# Reworking a minibinder for the edge of a bacterial fimbrial chaperone

The most distinctive residue of this site is an aspartate, the only acidic side chain in a patch otherwise built from greasy residues, a few small polar ones and several lysines and arginines. The target is a fimbrial chaperone from Gammaproteobacteria, a member of a family that helps fold and deliver the subunits of surface fibres. The binder is a minibinder of 76 residues. Both the structures and the verdicts on binding discussed here come from prediction; none has been measured.

Target sequence: MNNFIIKISIILILAFTYFNANAQGVSLGKTRVIFTEGSSSESIYISNDDNQPYLIQAGVTEKIDGNLSSNFIVTPPVFRLENKSVSSLRILLKDTQYLPNDKESLFYLNTKIIPSTKRPNEGESQESKLVLITNFVIKVIYRPENIARPSEQDYKKILLKEKEGKWFLDNPTPYYMTLTSIKVDNKKYNRTFLLAPYSKTEWAEQSIKEASWHIINDYGELSKEFKYKG

Starting binder sequence: MLIRIPILVLEKENGEEKLRIIKMEFDSESKTLTYIDEDGKKRTEPVENLKIKYGNFEIENTLTEKGELEIKIKYK

Predicted structure:
């Protein structure tokens, strides 16, 4: 009697064994890189939690859809990221030619995640086949040594102004400013602004009575809310 | 962070192969997904359990607690 009960309990435990969760895929360890003058390199981790390997292609560009930068290189530029592994990308400063010393400069790290699976077989069923290729694009901000890390005091200098029926965001600071979690007249605004140093950026709205935003800091965290009231 | 996701779909219909490319772009700073819908309209929508239908399949988009985009593709 007791031996039969024990056997049933063992079987029930094994029958409730979880299947393995699917791997979460590939991720980067940062959402932006701050490259301070005086540094020779900056590192970012890349993790593969999948059960398959990927080919990784990485490079720094001058624009989000632009050519490779002459100022930075990434090593390794191409490599195989094994399943269940972590690797490091290093961004190296190659040349500071044409980089201003009075403001930040913006670049982009592109990291393309390519499955190393074969082309789907021709003999497979009439089912649809899918190939997913991911490209991570994160900001690389070059900061001259004489420019301090931005703070809340810098963020509050961003102003929304109206002139001659046009609206613009004024960034009088040496920093790139990413505005997010934006509201206009109590409605969610589904875009961000990237304000260049010492710039005025047009906001294509006909009228604004109220607006609010947050700014993303060096660590990818949101500032406190900043507001405009007309 | 911008994440660009071209999804290549190879469909077979009556022995013919047809390549369909679905371009999605996730902006982690705004938590929005930009895509072209079935009718050819460009849309930018918050990722709040966003389901996008393309004929025989559906793309489910959710955010993890860390703000990461999770994509599930379901066939009918």
């Amino acid at each position: 009697m007791n031996n039969f009960i024990i056997k049933i309990s063992i079987i029930l435990i094994l029958a409730f064994t979880y299947f393995n969760a699917n791997a979460q895929g590939v991720s980067l360890g940062k959402t932006r890189v701050i490259f301070t003058e005086g540094s020779s390199s900056e590192s970012i981790y890349i993790s593969n939690d999948d059960n398959q390997p990927y080919l990784i292609q990485a490079g720094v560009t001058e624009k989000i859809d632009g050519n490779l930068s002459s100022n930075f290189i990434v090593t390794p530029p191409v490599f195989r990221l094994e399943n269940k592994s972590v690797s490091s990308l290093r961004i190296l400063l190659k040349d500071t030619q044409y980089l201003p010393n009075d403001k930040e400069s913006l670049f982009y790290l592109n990291t393309k995640i390519i499955p190393s699976t074969k082309r789907p077989n021709e003999g497979e069923s009439q089912e649809s086949k899918l190939v997913l290729i991911t490209n991570f694009v994160i900001k690389v901000i070059y900061r001259p040594e004489n420019i301090a890390r931005p703070s809340e005091q810098d963020y509050k200098k961003i102003l929304l102004k109206e002139k001659e029926g046009k609206w613009f965001l004024d960034n009088p600071t040496p920093y790139y400013m990413t505005l997010t979690s934006i509201k206009v007249d109590n409605k969610k605004y589904n875009r961000t602004f990237l304000l260049a140093p010492y710039s005025k950026t047009e906001w294509a709205e006909q009228s604004i009575k109220e607006a609010s935003w947050h700014i993303i800091n060096d660590y990818g965290e949101l500032s406190k809310e900043f507001k405009y009231k007309g | 962070m911008l994440i660009r996701i071209p999804i290549l779909v190879l469909e077979k219909e009556n022995g013919e192969e047809k390549l369909r490319i679905i371009k999605m772009e996730f902006d982690s700073e705004s938590k929005t997904l930009t895509y072209i819908d079935e009718d050819g309209k460009k849309r930018t929508e918050p990722v709040e359990n966003l389901k996008i239908k393309y004929g025989n399949f559906e793309i489910e988009n959710t955010l993890t607690e860390k703000g990461e985009l999770e994509i599930k593709i379901k066939y009918k």

The aspartate is D65 of the target. In the starting model, the binder's first strand (residues 2 to 10) runs along the target strand from K129 to V137, joined to it by backbone hydrogen bonds. Binder R4 forms a salt bridge with D65, while L2, I3, I5, P6 and I7 lie against I64, F136, L132, I133 and L130. Away from this strand, binder E29 pairs with target R32 and K139, and binder E48 with target K188. Each variant below is compared with the reference, meaning the best design so far.

## 1. L2I with R4N

This variant carries two swaps on the binder's first strand, L2I and R4N, and it ranks worse than the reference. Before the change, L2 rests against target I64 and shares backbone hydrogen bonds with V137, while R4 holds D65 by charge. Afterwards the model settles on no reliable placement, so no new contacts can be read. Asparagine is shorter than arginine and uncharged, which probably costs the salt bridge, but the two swaps cannot be told apart. The starting design remains the reference.

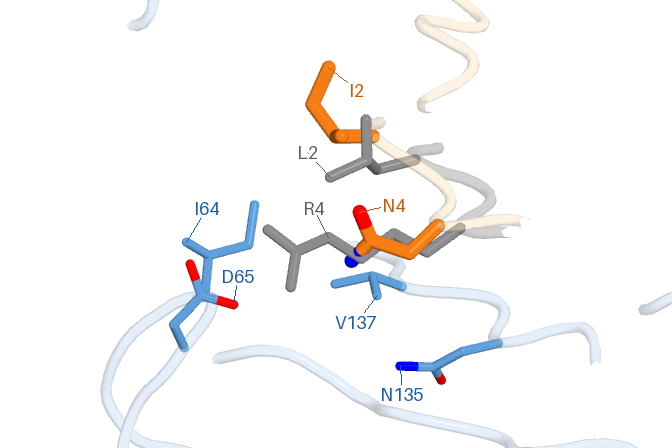
Close-up of L2I and R4N laid onto the earlier design's pose, with the old side chains in gray, the new ones in orange and target residues I64, D65, N135 and V137 in blue. Only one of the repeated predictions is pictured each time, with dashes for its possible hydrogen bonds; some don't hold up in repeat predictions, and the text doesn't count them.

## 2. R4Q with S28G

Here R4Q, on the first strand, is joined by S28G in a loop, and the modelled interaction gets stronger. R4 had bridged to D65 by charge. Q4 instead hydrogen-bonds to D65 and N135 and lies against V137, keeping the backbone pairing with N135. A neutral, polar side chain of this length probably suits a spot where an acid sits beside greasy neighbours. Residue 28 has no lasting contact before or after, though its share in the gain is untested. Both swaps are carried forward into the new reference.

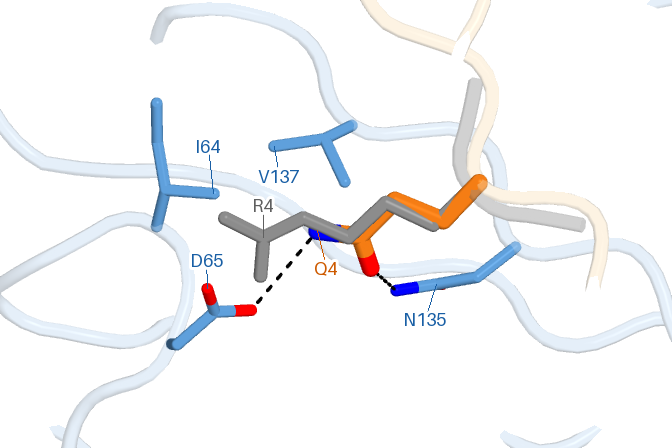
Close-up of R4Q, with target residues I64, D65, N135 and V137.

## 3. E29D with Y75K

E29D, in a loop, and Y75K, on the last strand, together leave the predicted binding about level with the reference. D29 keeps everything E29 had: salt bridges with target R32 and K139, a backbone hydrogen bond to T180 and contact with I216. The negative charge, which both residues carry, is likely what matters here. At position 75, the tyrosine's contact with L14 and S128 gives way to a hydrogen bond from lysine to S128. Neither swap is kept.

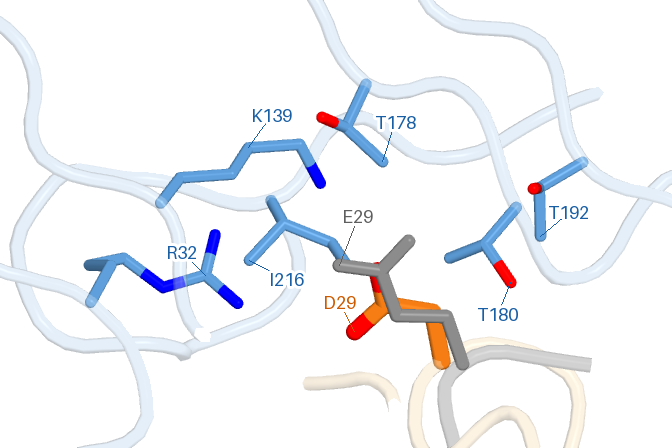
Close-up of E29D, with target residues R32, K139, T180 and I216.

## 4. L8I

The single swap L8I, in the middle of the first strand, ranks about the same as the reference. L8 meets the target through backbone hydrogen bonds with V131, and I8 keeps them. The neighbouring binder residue V9 loses its contact with L130, with no clear effect on the ranking. Leucine and isoleucine are equally greasy and equal in size, which may be why the exchange matters so little. The reference keeps L8.

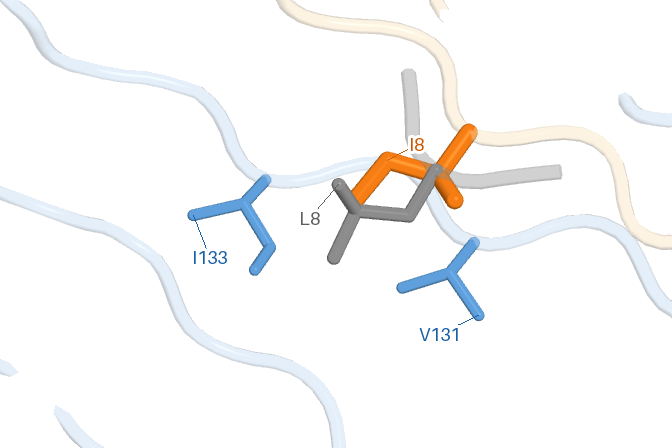
Close-up of L8I, with target residues V131 and I133.

## 5. Y75K

Y75K, now on its own, is neither superior nor inferior by the score. The tyrosine lies against target L14 and S128; the lysine reaches S128 through a hydrogen bond and gives up L14. One modest contact seems to be traded for another, a greasy one for a polar one. The result also suggests that no large effect of E29D was being masked in the earlier pairing. Y75 stays in place.

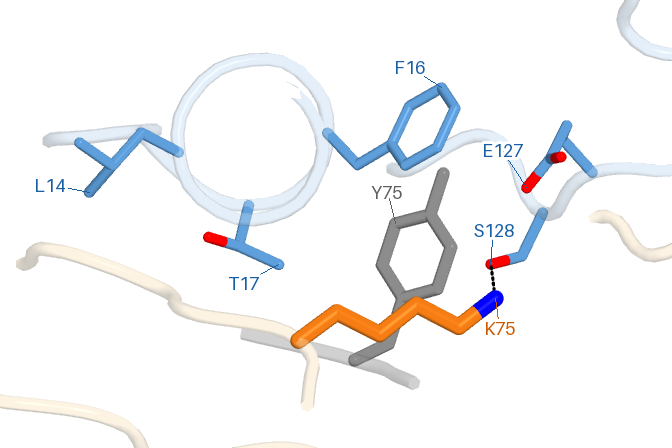
Close-up of Y75K, with target residues L14, F16 and S128.

## 6. Q4D with E70R

Q4D returns to the first strand, alongside E70R on the last, and this variant ranks far worse. Q4 had hydrogen-bonded to D65 and N135 and rested against V137; E70 had no lasting contact with the target. With both swaps, the model finds no dependable pose. An aspartate at position 4 would put a second negative charge near D65, and repulsion between them is a likely contributor. The part played by E70R is not isolated. Q4 and E70 are retained.

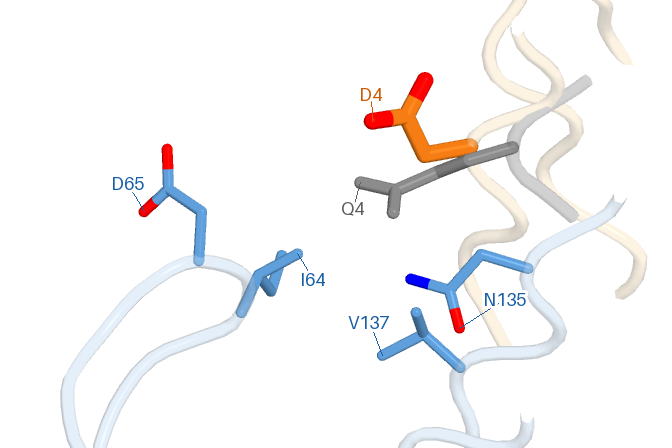
Close-up of Q4D, with target residues I64, D65, N135 and V137.

## 7. I3L

I3L, on the first strand, gives predicted binding about equal to the reference. I3 lies against target F136, and L3 touches I8 and T134 as well. The extra contacts bring no clear gain. Since both side chains are greasy and alike in size, the site probably accepts either. I3 is kept.

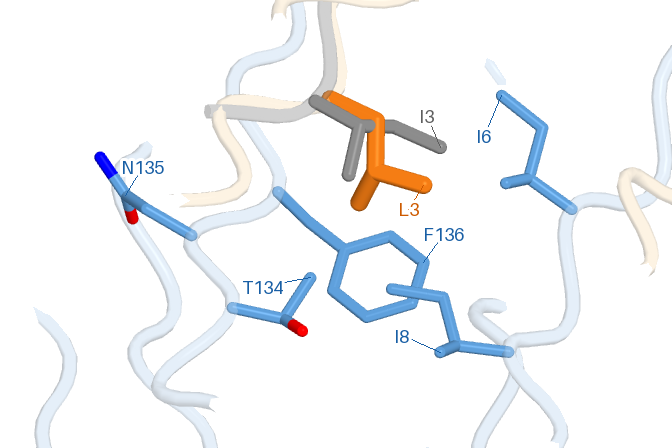
Close-up of I3L, with target residues I8, T134 and F136.

## 8. K12D with Y75F

K12D, at the end of the first strand, and Y75F, on the last, come out about the same as the reference. K12 only grazes target E124 and S125, and D12 has no lasting contact. Y75 leaves L14 and S128, and F75 rests on A15 instead. The whole pose also shifts, so these local changes are hard to weigh one by one. Neither swap is adopted.

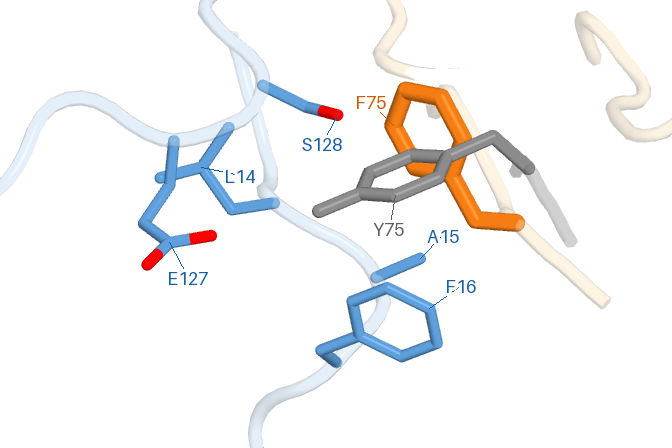
Close-up of Y75F, with target residues L14, A15 and S128.

## 9. E68L with E70L

Two acids on the last strand become greasy in E68L and E70L, and the modelled interaction is neither clearly stronger nor clearly weaker. E68 had brushed against target K7 and S9; E70 had touched nothing for long. Neither leucine finds a lasting partner. The pose shifts, K12 gains a backbone hydrogen bond with E127, and Y75 loses S128. Added greasiness probably brings little where it meets no target surface. Both glutamates remain.

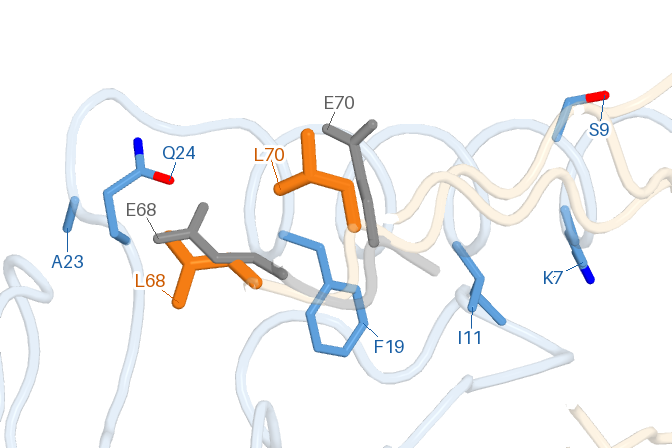
Close-up of E68L and E70L, with target residues K7, S9 and I11.

## 10. K12L with L69Y

K12L, on the first strand, and L69Y, on the last, give a variant that is inferior by the score. K12's light touch on target E124 and S125 disappears. L69 had skimmed I8, S9 and I10, whereas Y69 skims L12 and L14 in a shifted pose. Binder V9 also loses its contact with L130. The contacts do not show which swap is responsible. The reference is unchanged.

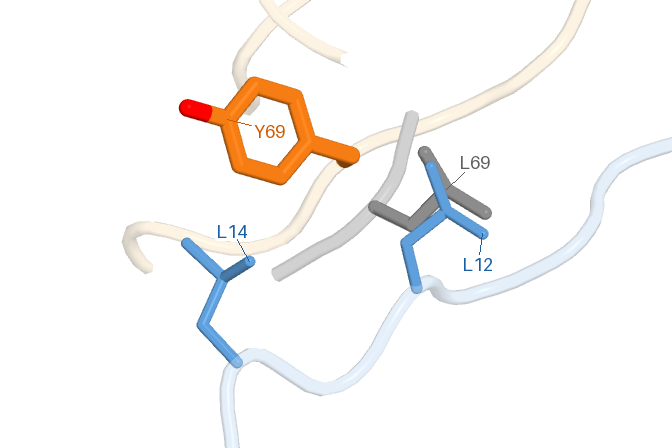
Close-up of L69Y, with the old binder laid onto the new pose and target residues L12 and L14.

## 11. K12R

K12R exchanges one positive side chain for another at the end of the first strand, and it ranks far worse. K12 makes only slight contact with E124 and S125, and the variant yields no trustworthy pose. Charge offers no explanation: arginine keeps lysine's positive charge, and E124 is acidic. The contacts leave this drop unexplained. K12 is retained.

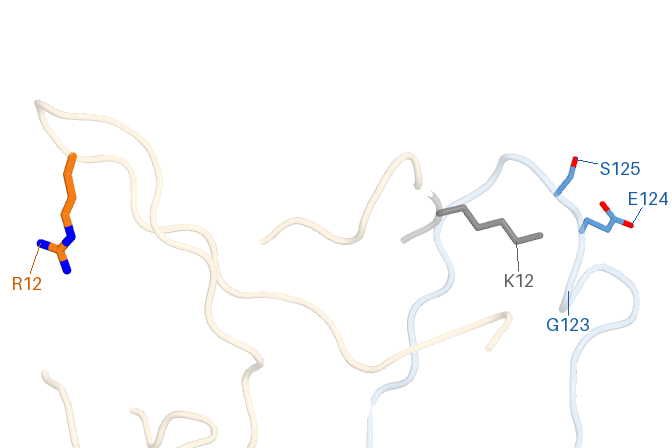
Close-up of K12R laid onto the earlier design's pose, with target residues G123, E124 and S125.

## 12. L2M

L2M, near the start of the first strand, leaves predicted binding about where it was. M2 keeps the whole role of L2, lying against target I64 and V137 and holding the backbone hydrogen bonds with V137. Nearby, I5 gains contact with T134 while P6 loses its backbone hydrogen bond with I133. Methionine is also greasy and of similar size, which probably lets it fill the same place. The reference still carries L2.

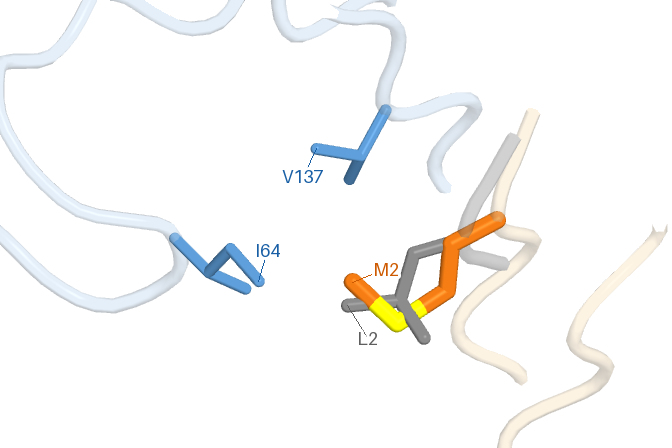
Close-up of L2M, with target residues I64 and V137.

## 13. K72R

K72R, on the last strand, ranks level with the reference. Neither the lysine nor the arginine makes a lasting contact with the target, although the pose shifts. Both carry a positive charge, so little changes chemically. K72 stays.

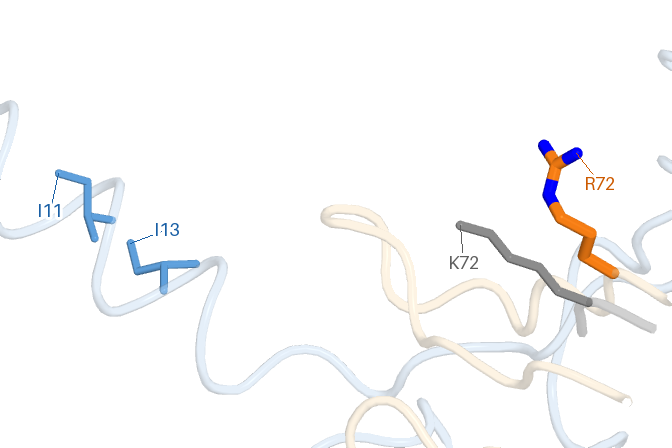
Close-up of K72R, with target residues I11 and I13.

## 14. K12P

K12P puts a proline at the end of the first strand, and the score barely separates it from the reference. The lysine's faint contact with target E124 and S125 is lost, and P12 gains nothing lasting in return. That contact therefore seems to contribute little to the predicted binding. K12 is kept.

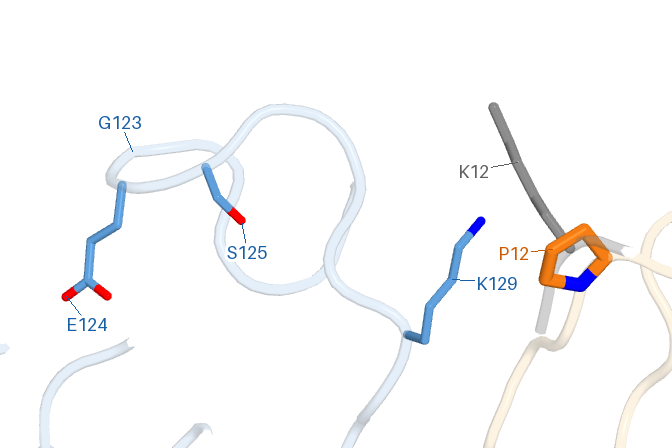
Close-up of K12P, with target residues E124, S125 and K129.

## 15. L2E

L2E gives position 2 a negative charge, and predicted binding is far weaker. L2 sits against I64 and V137 and pairs with V137 through its backbone. With E2 the model no longer offers a credible pose. A charged side chain is probably a poor match for these two greasy residues. L2 remains in the reference.

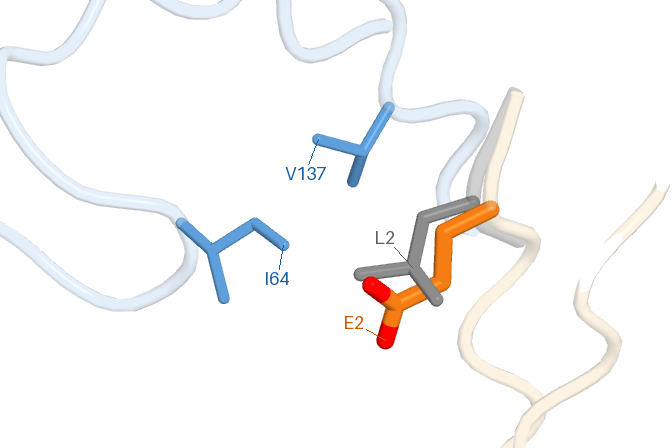
Close-up of L2E, with target residues I64 and V137.

## 16. P6L

P6L, in the middle of the first strand, makes the modelled interaction far stronger. The contacts of residue 6 itself read the same before and after: backbone hydrogen bonds with target I133, and contact with its side chain. The neighbours change, with I5 gaining T134 and I7 gaining L130. Leucine's larger greasy side chain may suit this stretch better, but the listed contacts do not fully account for so large a gain. P6L is carried forward, and the reference now has L6.

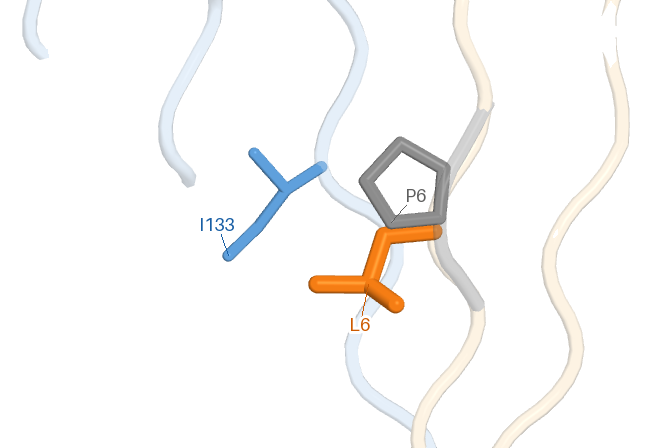
Close-up of P6L, with target residue I133.

## 17. L6P with V9I

L6P restores the proline while V9I enlarges a neighbour on the same strand, and the variant ranks far worse. P6 still touches I133 but loses the backbone hydrogen bonds that L6 had there. I9 rests against L130 just as V9 did. L6P alone would recreate the previous reference, itself far behind, so the proline probably explains much of the drop; the effect of V9I is not isolated. Neither swap is kept.

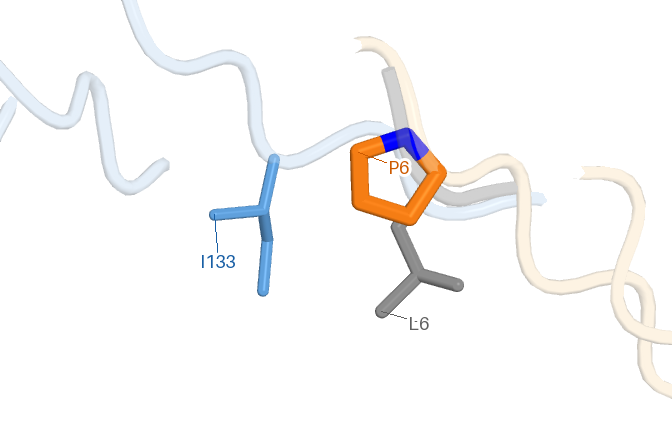
Close-up of L6P, with target residue I133.

## The final design

The best design is the reference with L6. It differs from the start by R4Q, S28G and P6L, and it ranks far better than the start, with a confidently predicted interface.

Final binder sequence: MLIQILILVLEKENGEEKLRIIKMEFDGESKTLTYIDEDGKKRTEPVENLKIKYGNFEIENTLTEKGELEIKIKYK

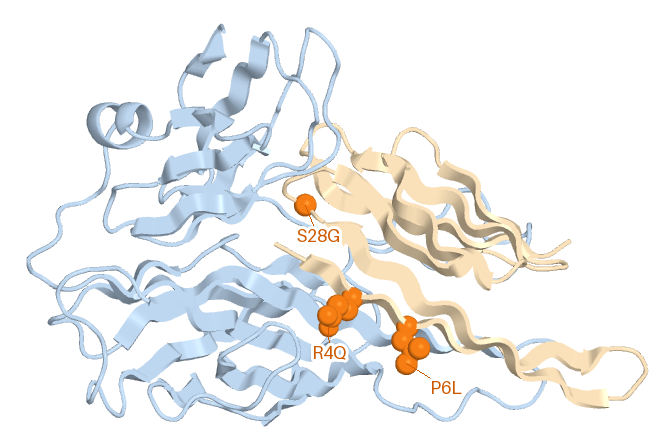
The whole final complex, with the target in pale blue, the binder in pale orange and the side chains that differ from the start as orange spheres.

## What this target wants from a binder

The predictions favor a binder whose first strand pairs closely with target residues K129 to V137. Position 2 should be greasy: leucine and methionine serve equally, while glutamate is heavily penalized. Isoleucine there has been seen only beside R4N, so its own effect is unknown. Positions 3 and 8 accept either leucine or isoleucine. Position 6 favors leucine strongly over proline.

Position 4, facing D65 and N135, appears to want a neutral, polar side chain as long as glutamine. Arginine can bridge to D65 but belongs to the lower-ranked start; asparagine and aspartate both appear in weaker variants. Each of these comparisons includes a second swap, so the preference is likely rather than settled.

In the loop, position 29 should stay acidic to meet R32 and K139, and aspartate seems to do as well as glutamate. E48, which pairs with K188, is untested but worth keeping for its matching charge.

Positions 72 and 75 tolerate the changes tried, and the paired leucines at 68 and 70 neither help nor harm. Position 12 makes little contact and accepts proline, yet arginine there should be avoided, even though the contacts do not say why.